Designing a nanobody against Profilin-A

The target is Profilin-A, an actin-binding protein from the slime mold Physarum polycephalum.

Target sequence: SWQAYVDDQLVGTGHVIGAAIIGHDGNVWASKNLSLKAGEGAKIVNGFKDSASVLSGGIFVDGQKYLTIKADDKSIYGKKGAGGVVLVKTGQSVLIGHYNETIQPGQATTVVEKLADYLRENGY

Starting nanobody sequence: QVQLVESGGGLVQAGGSLRLSCAASGFTIRTSVMAWFRRAPGKEREFVAAINVYFDRTYYTDSVKGRFTISRDHAKNTVSLQMNSLRPEDTAVYYCARMRLFSEPSDEDRYDYWGQGTRVTVSA

The site combines helical stretches from both ends of the target, Ala4 to Thr13 and Lys114 to Asn122, with the loop residues Ser1 and Tyr124. Numbering runs sequentially along each chain and follows no antibody scheme. Every structure and binding effect described here is computed, and none is measured.

Each step edits one of the nanobody's binding loops (CDR1, CDR2 or CDR3) in the best design so far and is judged against that design.

1. The first edit is threonine 31 to asparagine, in CDR1. The starting design has no reliable placement on the target, so Thr31 has no contacts to describe. Is any binding penalty predicted? Result: None; it is a bonus, and the edit is kept. Asn31 rests against target Tyr118 and hydrogen-bonds to it through its own backbone, which may help settle the loop on the helix.

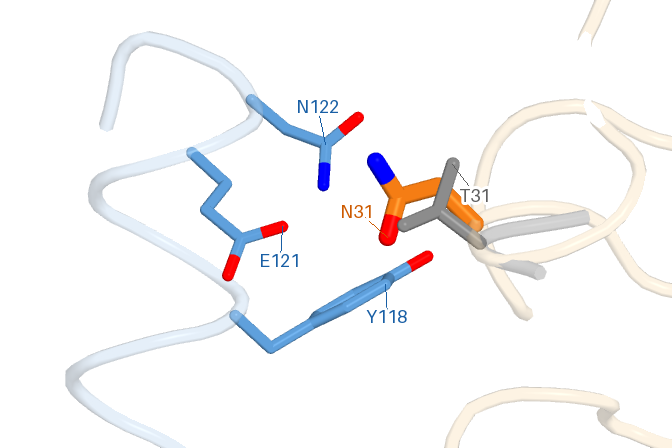
Threonine 31 to asparagine is shown by target Tyr118, Glu121 and Asn122, with the old side chain gray, the new one orange and target residues blue. Only one of the repeated predictions is pictured each time, with dashes for its possible hydrogen bonds; the text counts only contacts that most of the models share.

2. Serine 103 to tyrosine changes a CDR3 residue that grazes target Ser1 and Ala4. Where does this variant stand in predicted binding? Result: Behind the best design so far, so Ser103 stays. The nanobody no longer finds a dependable placement, perhaps because a large ring does not fit so near the start of the target chain.

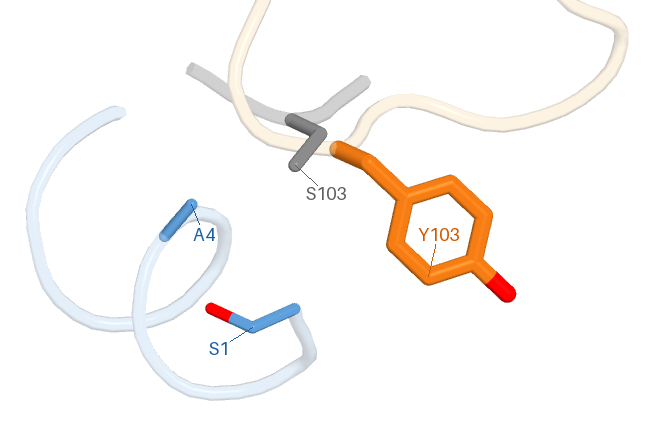
Serine 103 to tyrosine is shown by target Ser1 and Ala4.

3. Glutamate 104 to aspartate shortens a CDR3 side chain with no consistent target contact. Is the variant expected to bind less or more avidly? Result: About equally, and Glu104 stays. Asp104 makes no lasting contact either, so the interface probably has little to gain or lose.

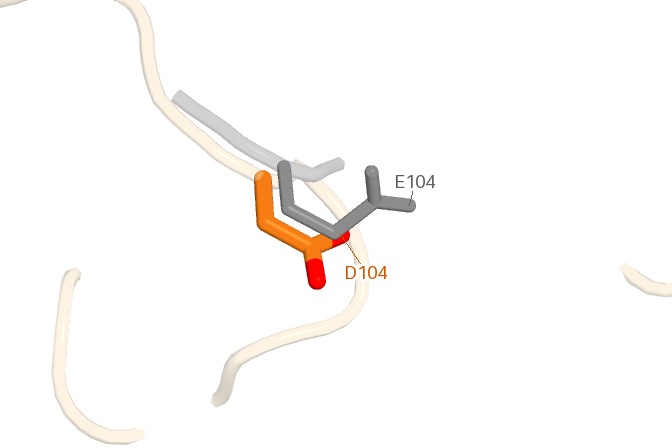
Glutamate 104 to aspartate is shown with no target residue near enough to draw.

4. Leucine 101 to glutamine replaces a CDR3 residue lying against target Tyr118, Asn122 and Tyr124. Can you order it without worrying about losing binding? Result: Yes, binding is predicted to hold steady, though Leu101 stays. Gln101 only brushes target Tyr5 and Tyr124. New contacts may compensate: binder Asn31 meets target Asn122, and binder Arg57 hydrogen-bonds to the backbone of target Gly12.

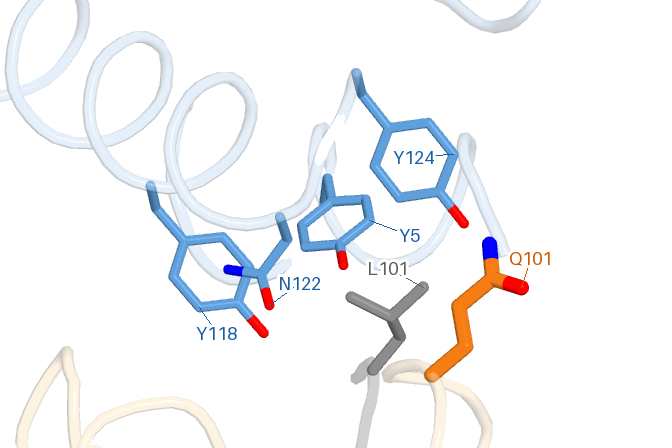
Leucine 101 to glutamine is shown by target Tyr5, Tyr118, Asn122 and Tyr124.

5. Phenylalanine 55 to valine alters a CDR2 residue touching target Gln9, Lys114, Leu115 and Tyr118. Does it help, hurt or leave predicted binding alone? Result: It hurts greatly, and Phe55 stays. The complex can no longer be modelled with confidence. Valine is hydrophobic too, but probably too short to span both helices as the ring does.

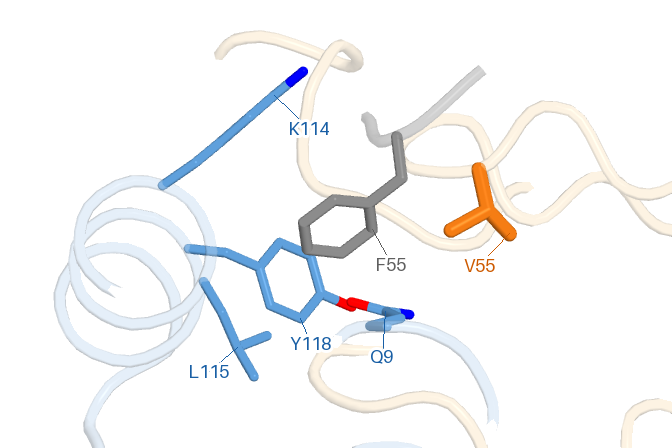
Phenylalanine 55 to valine is shown by target Gln9, Lys114, Leu115 and Tyr118.

6. Tyrosine 59 to arginine, in CDR2, puts a positive charge in place of a residue that hydrogen-bonds to target Asp8. Is there any computed binding penalty? Result: Yes, a penalty, so Tyr59 stays. Arginine might seem a natural partner for aspartate, but no trustworthy arrangement emerges, leaving no contacts to explain the loss.

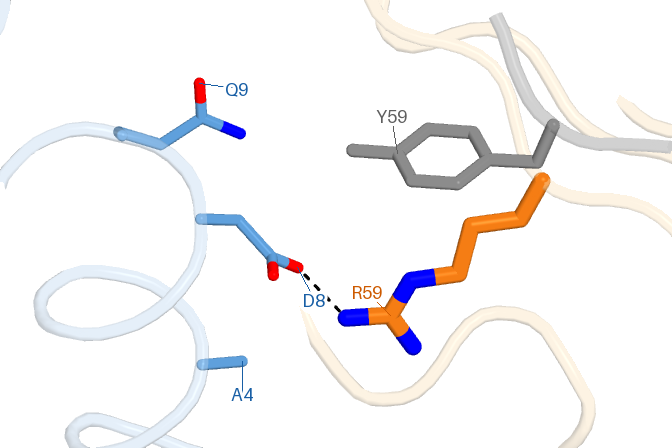
Tyrosine 59 to arginine is shown by target Ala4, Asp8 and Gln9.

7. Asparagine 52 to leucine changes a CDR2 residue that only just reaches target Gln9. Where does the variant stand in modelled binding? Result: Ahead, and it becomes the best design so far. Leu52 sits against Gln9, and binder Asn31 gains contact with target Asn122. The slightly larger, nonpolar side chain probably fills the space beside the glutamine better.

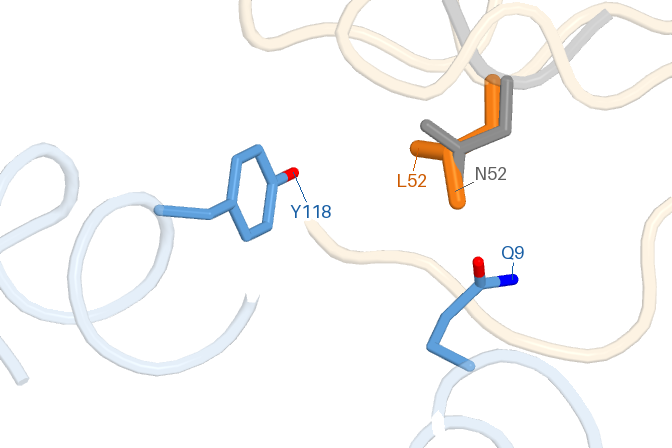
Asparagine 52 to leucine is shown by target Gln9 and Tyr118.

8. Glutamate 104 to aspartate returns with Leu52 in place, and Glu104 still has no regular partner. Is binding predicted to be less or more avid? Result: About equally avid, so Glu104 stays. Asp104 remains unengaged, and shifts elsewhere seem to cancel. Binder Arg57 gains a salt bridge and Tyr59 gains packing with target Asp8, while binder Asn31 loses its hydrogen bond to target Glu121 and binder Leu101 leaves target Tyr124.

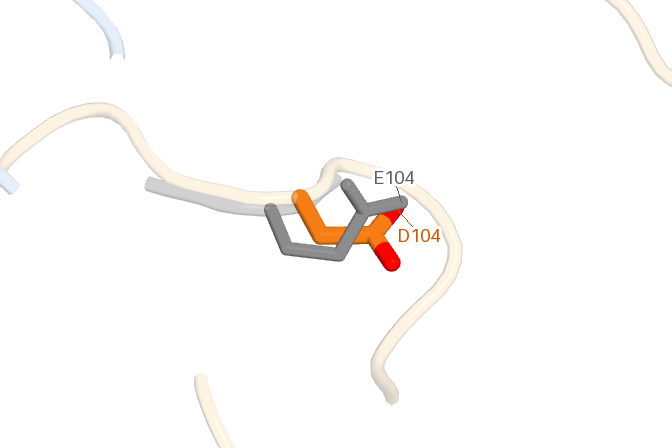
Glutamate 104 to aspartate is shown with no target residue in drawing range.

9. Asparagine 31 to isoleucine replaces a residue that touches target Tyr118 and Asn122, hydrogen-bonding to Glu121 and, through its backbone, to Tyr118. Can you order it without fear of losing binding? Result: No, predicted binding drops slightly, and Asn31 stays. Ile31 leans on Glu121 alone, and binder Phe102 loses contacts with target Ser1 and Asp8. Branching next to the backbone, which threonine shares, may hinder the approach to Tyr118.

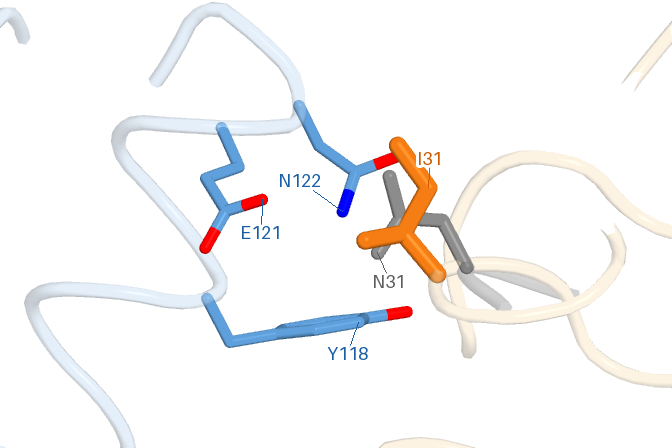
Asparagine 31 to isoleucine is shown by target Tyr118, Glu121 and Asn122.

10. Asparagine 31 to histidine puts a ring where Asn31 meets target Tyr118, Glu121 and Asn122. Would you rate it helpful, harmful or neutral? Result: Harmful to predicted binding, so Asn31 stays. His31 touches and hydrogen-bonds to Glu121 but gives up Tyr118 and Asn122. Together with isoleucine, this suggests that holding Glu121 cannot replace holding Tyr118.

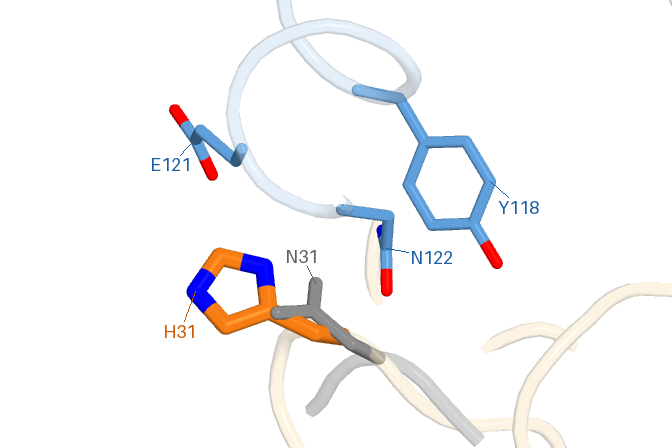
Asparagine 31 to histidine is shown by target Tyr118, Glu121 and Asn122.

11. Arginine 30 to lysine changes a CDR1 residue that forms a salt bridge with target Glu121. Is any binding penalty expected? Result: None, and no bonus either, so Arg30 stays. Lys30 keeps the bridge, although binder Asn31 loses its hydrogen bond to the same glutamate. Either positive side chain appears to serve.

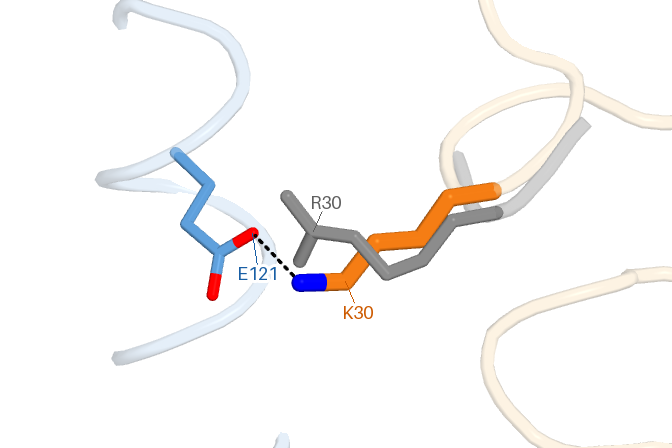
Arginine 30 to lysine is shown by target Glu121.

12. Leucine 52 to isoleucine moves the branch in a side chain resting on target Gln9. Where does this variant stand in computed binding? Result: Behind the best design so far, and Leu52 stays. Ile52 merely skims target Gln9 and Tyr118, and binder Asn31 loses its hold on target Tyr118 and Asn122. Since the two side chains are similarly hydrophobic, shape is the likely difference.

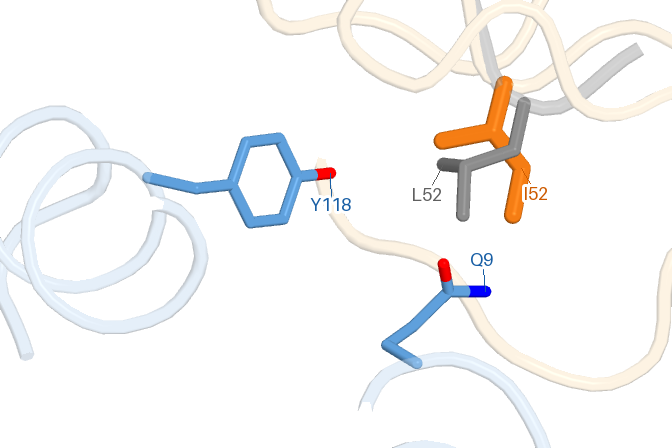
Leucine 52 to isoleucine is shown by target Gln9 and Tyr118.

13. Tyrosine 54 to glutamine changes a CDR2 residue lying against target Lys114 and Tyr118. Is the variant predicted to bind less or more avidly? Result: Far less avidly, so Tyr54 stays. No convincing bound arrangement remains. The broad ring probably covers the lysine's carbon chain and the neighboring tyrosine in a way that a flexible, polar glutamine cannot.

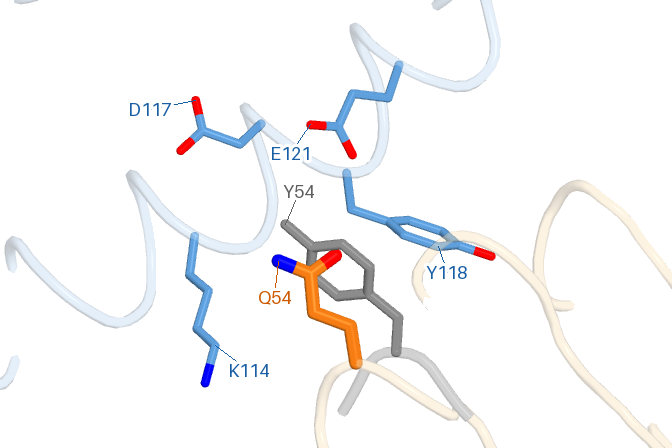
Tyrosine 54 to glutamine is shown by target Lys114, Asp117, Tyr118 and Glu121.

14. Serine 103 to glycine removes a side chain in faint contact with target Ser1. Can you order it and expect to keep binding? Result: No, binding is predicted to drop, and Ser103 stays. Gly103 still grazes Ser1, but binder Phe102 comes away from target Asp8. Glycine's flexibility may loosen this part of CDR3.

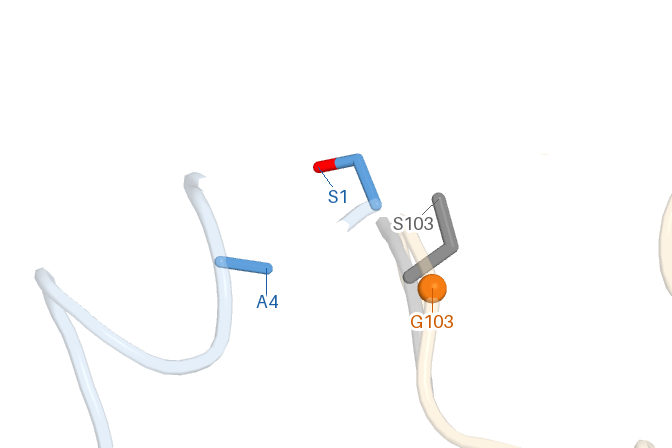
Serine 103 to glycine is shown by target Ser1 and Ala4.

15. Phenylalanine 102 to lysine replaces a CDR3 residue that covers target Ala4, Tyr5 and Asp8 while its backbone hydrogen-bonds to Ser1 and Tyr5. Does it help, hurt or make no difference? Result: It hurts predicted binding, so Phe102 stays. Lys102 keeps those contacts, reaches target Gln9 and adds a salt bridge to Asp8, so its own contacts do not explain the loss. Partly burying a charge may be costly, and binder Asn31 also loses its packing with target Tyr118 and its bond to Glu121.

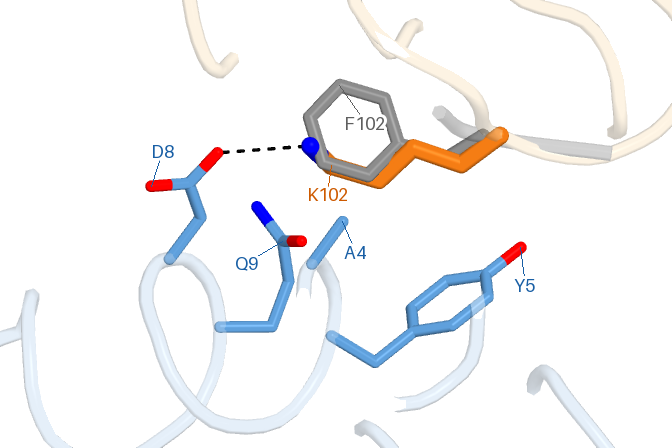
Phenylalanine 102 to lysine is shown by target Ala4, Tyr5, Asp8 and Gln9.

16. Arginine 57 to asparagine shortens a CDR2 residue that lies along target Asp8 and hydrogen-bonds to its backbone. Is any binding penalty predicted? Result: None, nor any bonus, and Arg57 stays. Asn57 only brushes target Asp8 and Gln9. Among mixed shifts elsewhere, binder Leu52 and Leu101 settle against target Tyr118, which may offset the losses.

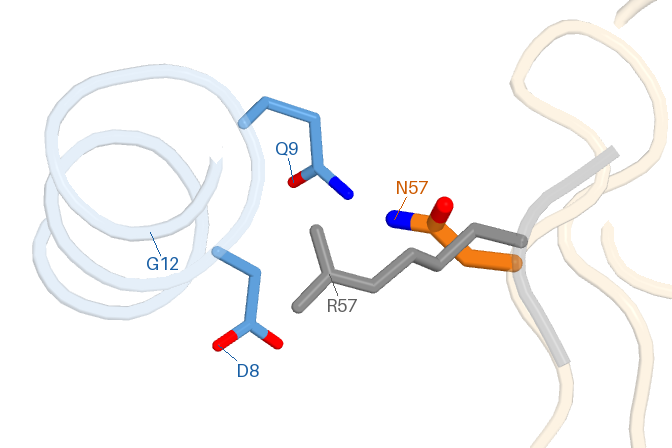
Arginine 57 to asparagine is shown by target Asp8, Gln9 and Gly12.

17. Tyrosine 59 to arginine is tried again, now that the binder carries Leu52 and Tyr59 hydrogen-bonds to both target Asp8 and Gln9. Where does the variant stand in predicted binding? Result: Level with the best design so far, so Tyr59 stays. Arg59 forms a salt bridge with Asp8, and binder Leu101 and Phe102 gain contact with target Tyr118, while binder Leu52 leaves Gln9. The contrast with step 6 suggests that this edit's cost depends on its surroundings.

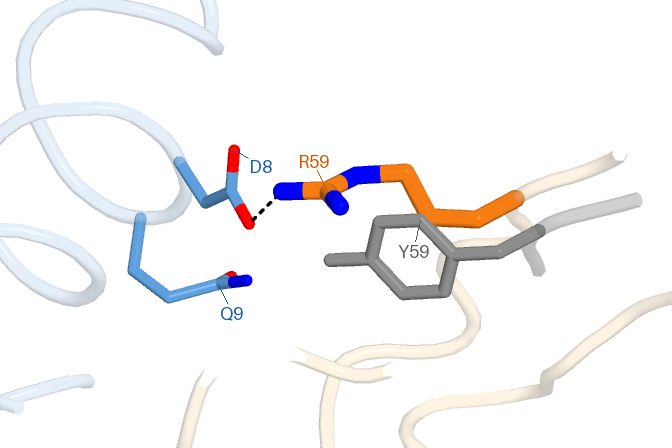
Tyrosine 59 to arginine is shown by target Asp8 and Gln9.

18. Asparagine 31 to methionine puts a nonpolar chain where Asn31 touches target Tyr118 and Asn122 and hydrogen-bonds to Tyr118 and Glu121. Is the variant expected to bind less or more avidly? Result: More avidly, and the edit is kept. Met31 retains the backbone bond to Tyr118 and lies against both Tyr118 and Glu121, a reach its unbranched chain probably allows. Binder Leu52 and Phe102 also engage Tyr118, and binder Glu104 bonds to the backbone of target Ser1 as Phe102 releases it.

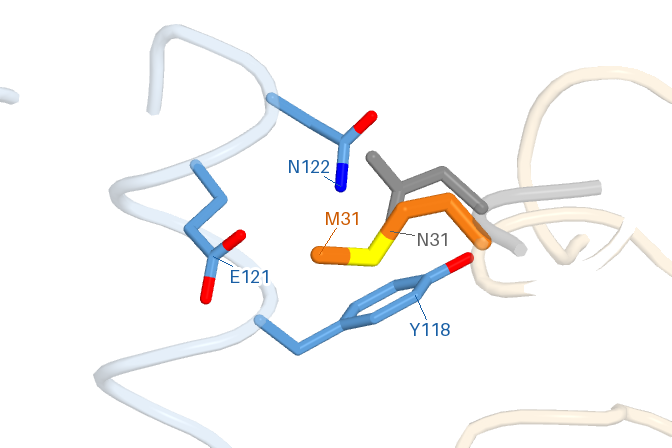
Asparagine 31 to methionine is shown by target Tyr118, Glu121 and Asn122.

19. Glutamate 104 to aspartate is applied to the Met31 design, where Glu104 hydrogen-bonds to the backbone and side chain of target Ser1. Can you order it without worrying about losing binding? Result: No, predicted binding probably drops, and Glu104 stays. Asp104 has no lasting contact, binder Ser103 loses its bond to Ser1, and binder Phe102 leaves target Asp8. Length may matter now that the glutamate has a partner, which it lacks in steps 3 and 8.

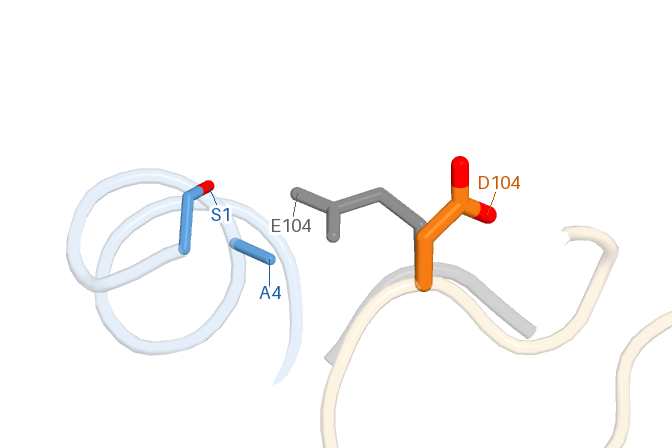
Glutamate 104 to aspartate is shown by target Ser1 and Ala4.

The best design overall differs from the start by threonine 31 to methionine, reached through asparagine, and asparagine 52 to leucine. Its predicted binding is far better than the starting design's, and its interface is modelled with moderate confidence.

Final sequence: QVQLVESGGGLVQAGGSLRLSCAASGFTIRMSVMAWFRRAPGKEREFVAAILVYFDRTYYTDSVKGRFTISRDHAKNTVSLQMNSLRPEDTAVYYCARMRLFSEPSDEDRYDYWGQGTRVTVSA

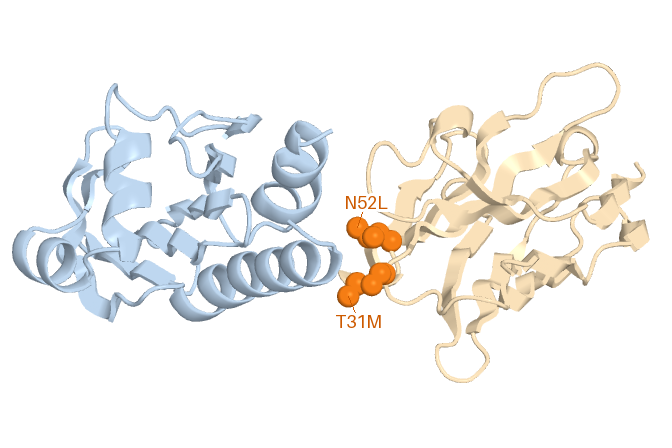
The final complex is shown with the target pale blue, the binder pale orange and the side chains that differ from the start as orange spheres.

The predictions favor a binder that surrounds target Tyr118 with aromatic and nonpolar side chains while reaching across to the helix bearing Asp8 and Gln9. Binder Tyr54 and Phe55 appear to carry the interface, since replacing either ring causes the largest losses, and Phe102 is favored over a charged lysine. Position 31 does best with methionine, which keeps both packing and a backbone bond to Tyr118, and position 52 does best with leucine against Gln9.

Around that core, the predictions favor serine at binder position 103 and probably glutamate at 104, both facing target Ser1. Either arginine or lysine at 30 pairs with target Glu121. Binder positions 57 and 101 tolerate the polar replacements tried, while 59 accepts arginine only in the Leu52 design. The edits to avoid are replacing the core rings with small or polar side chains, isoleucine at 31 or 52, histidine at 31, and tyrosine or glycine at 103. A new salt bridge to target Asp8 is not in itself enough to improve predicted binding.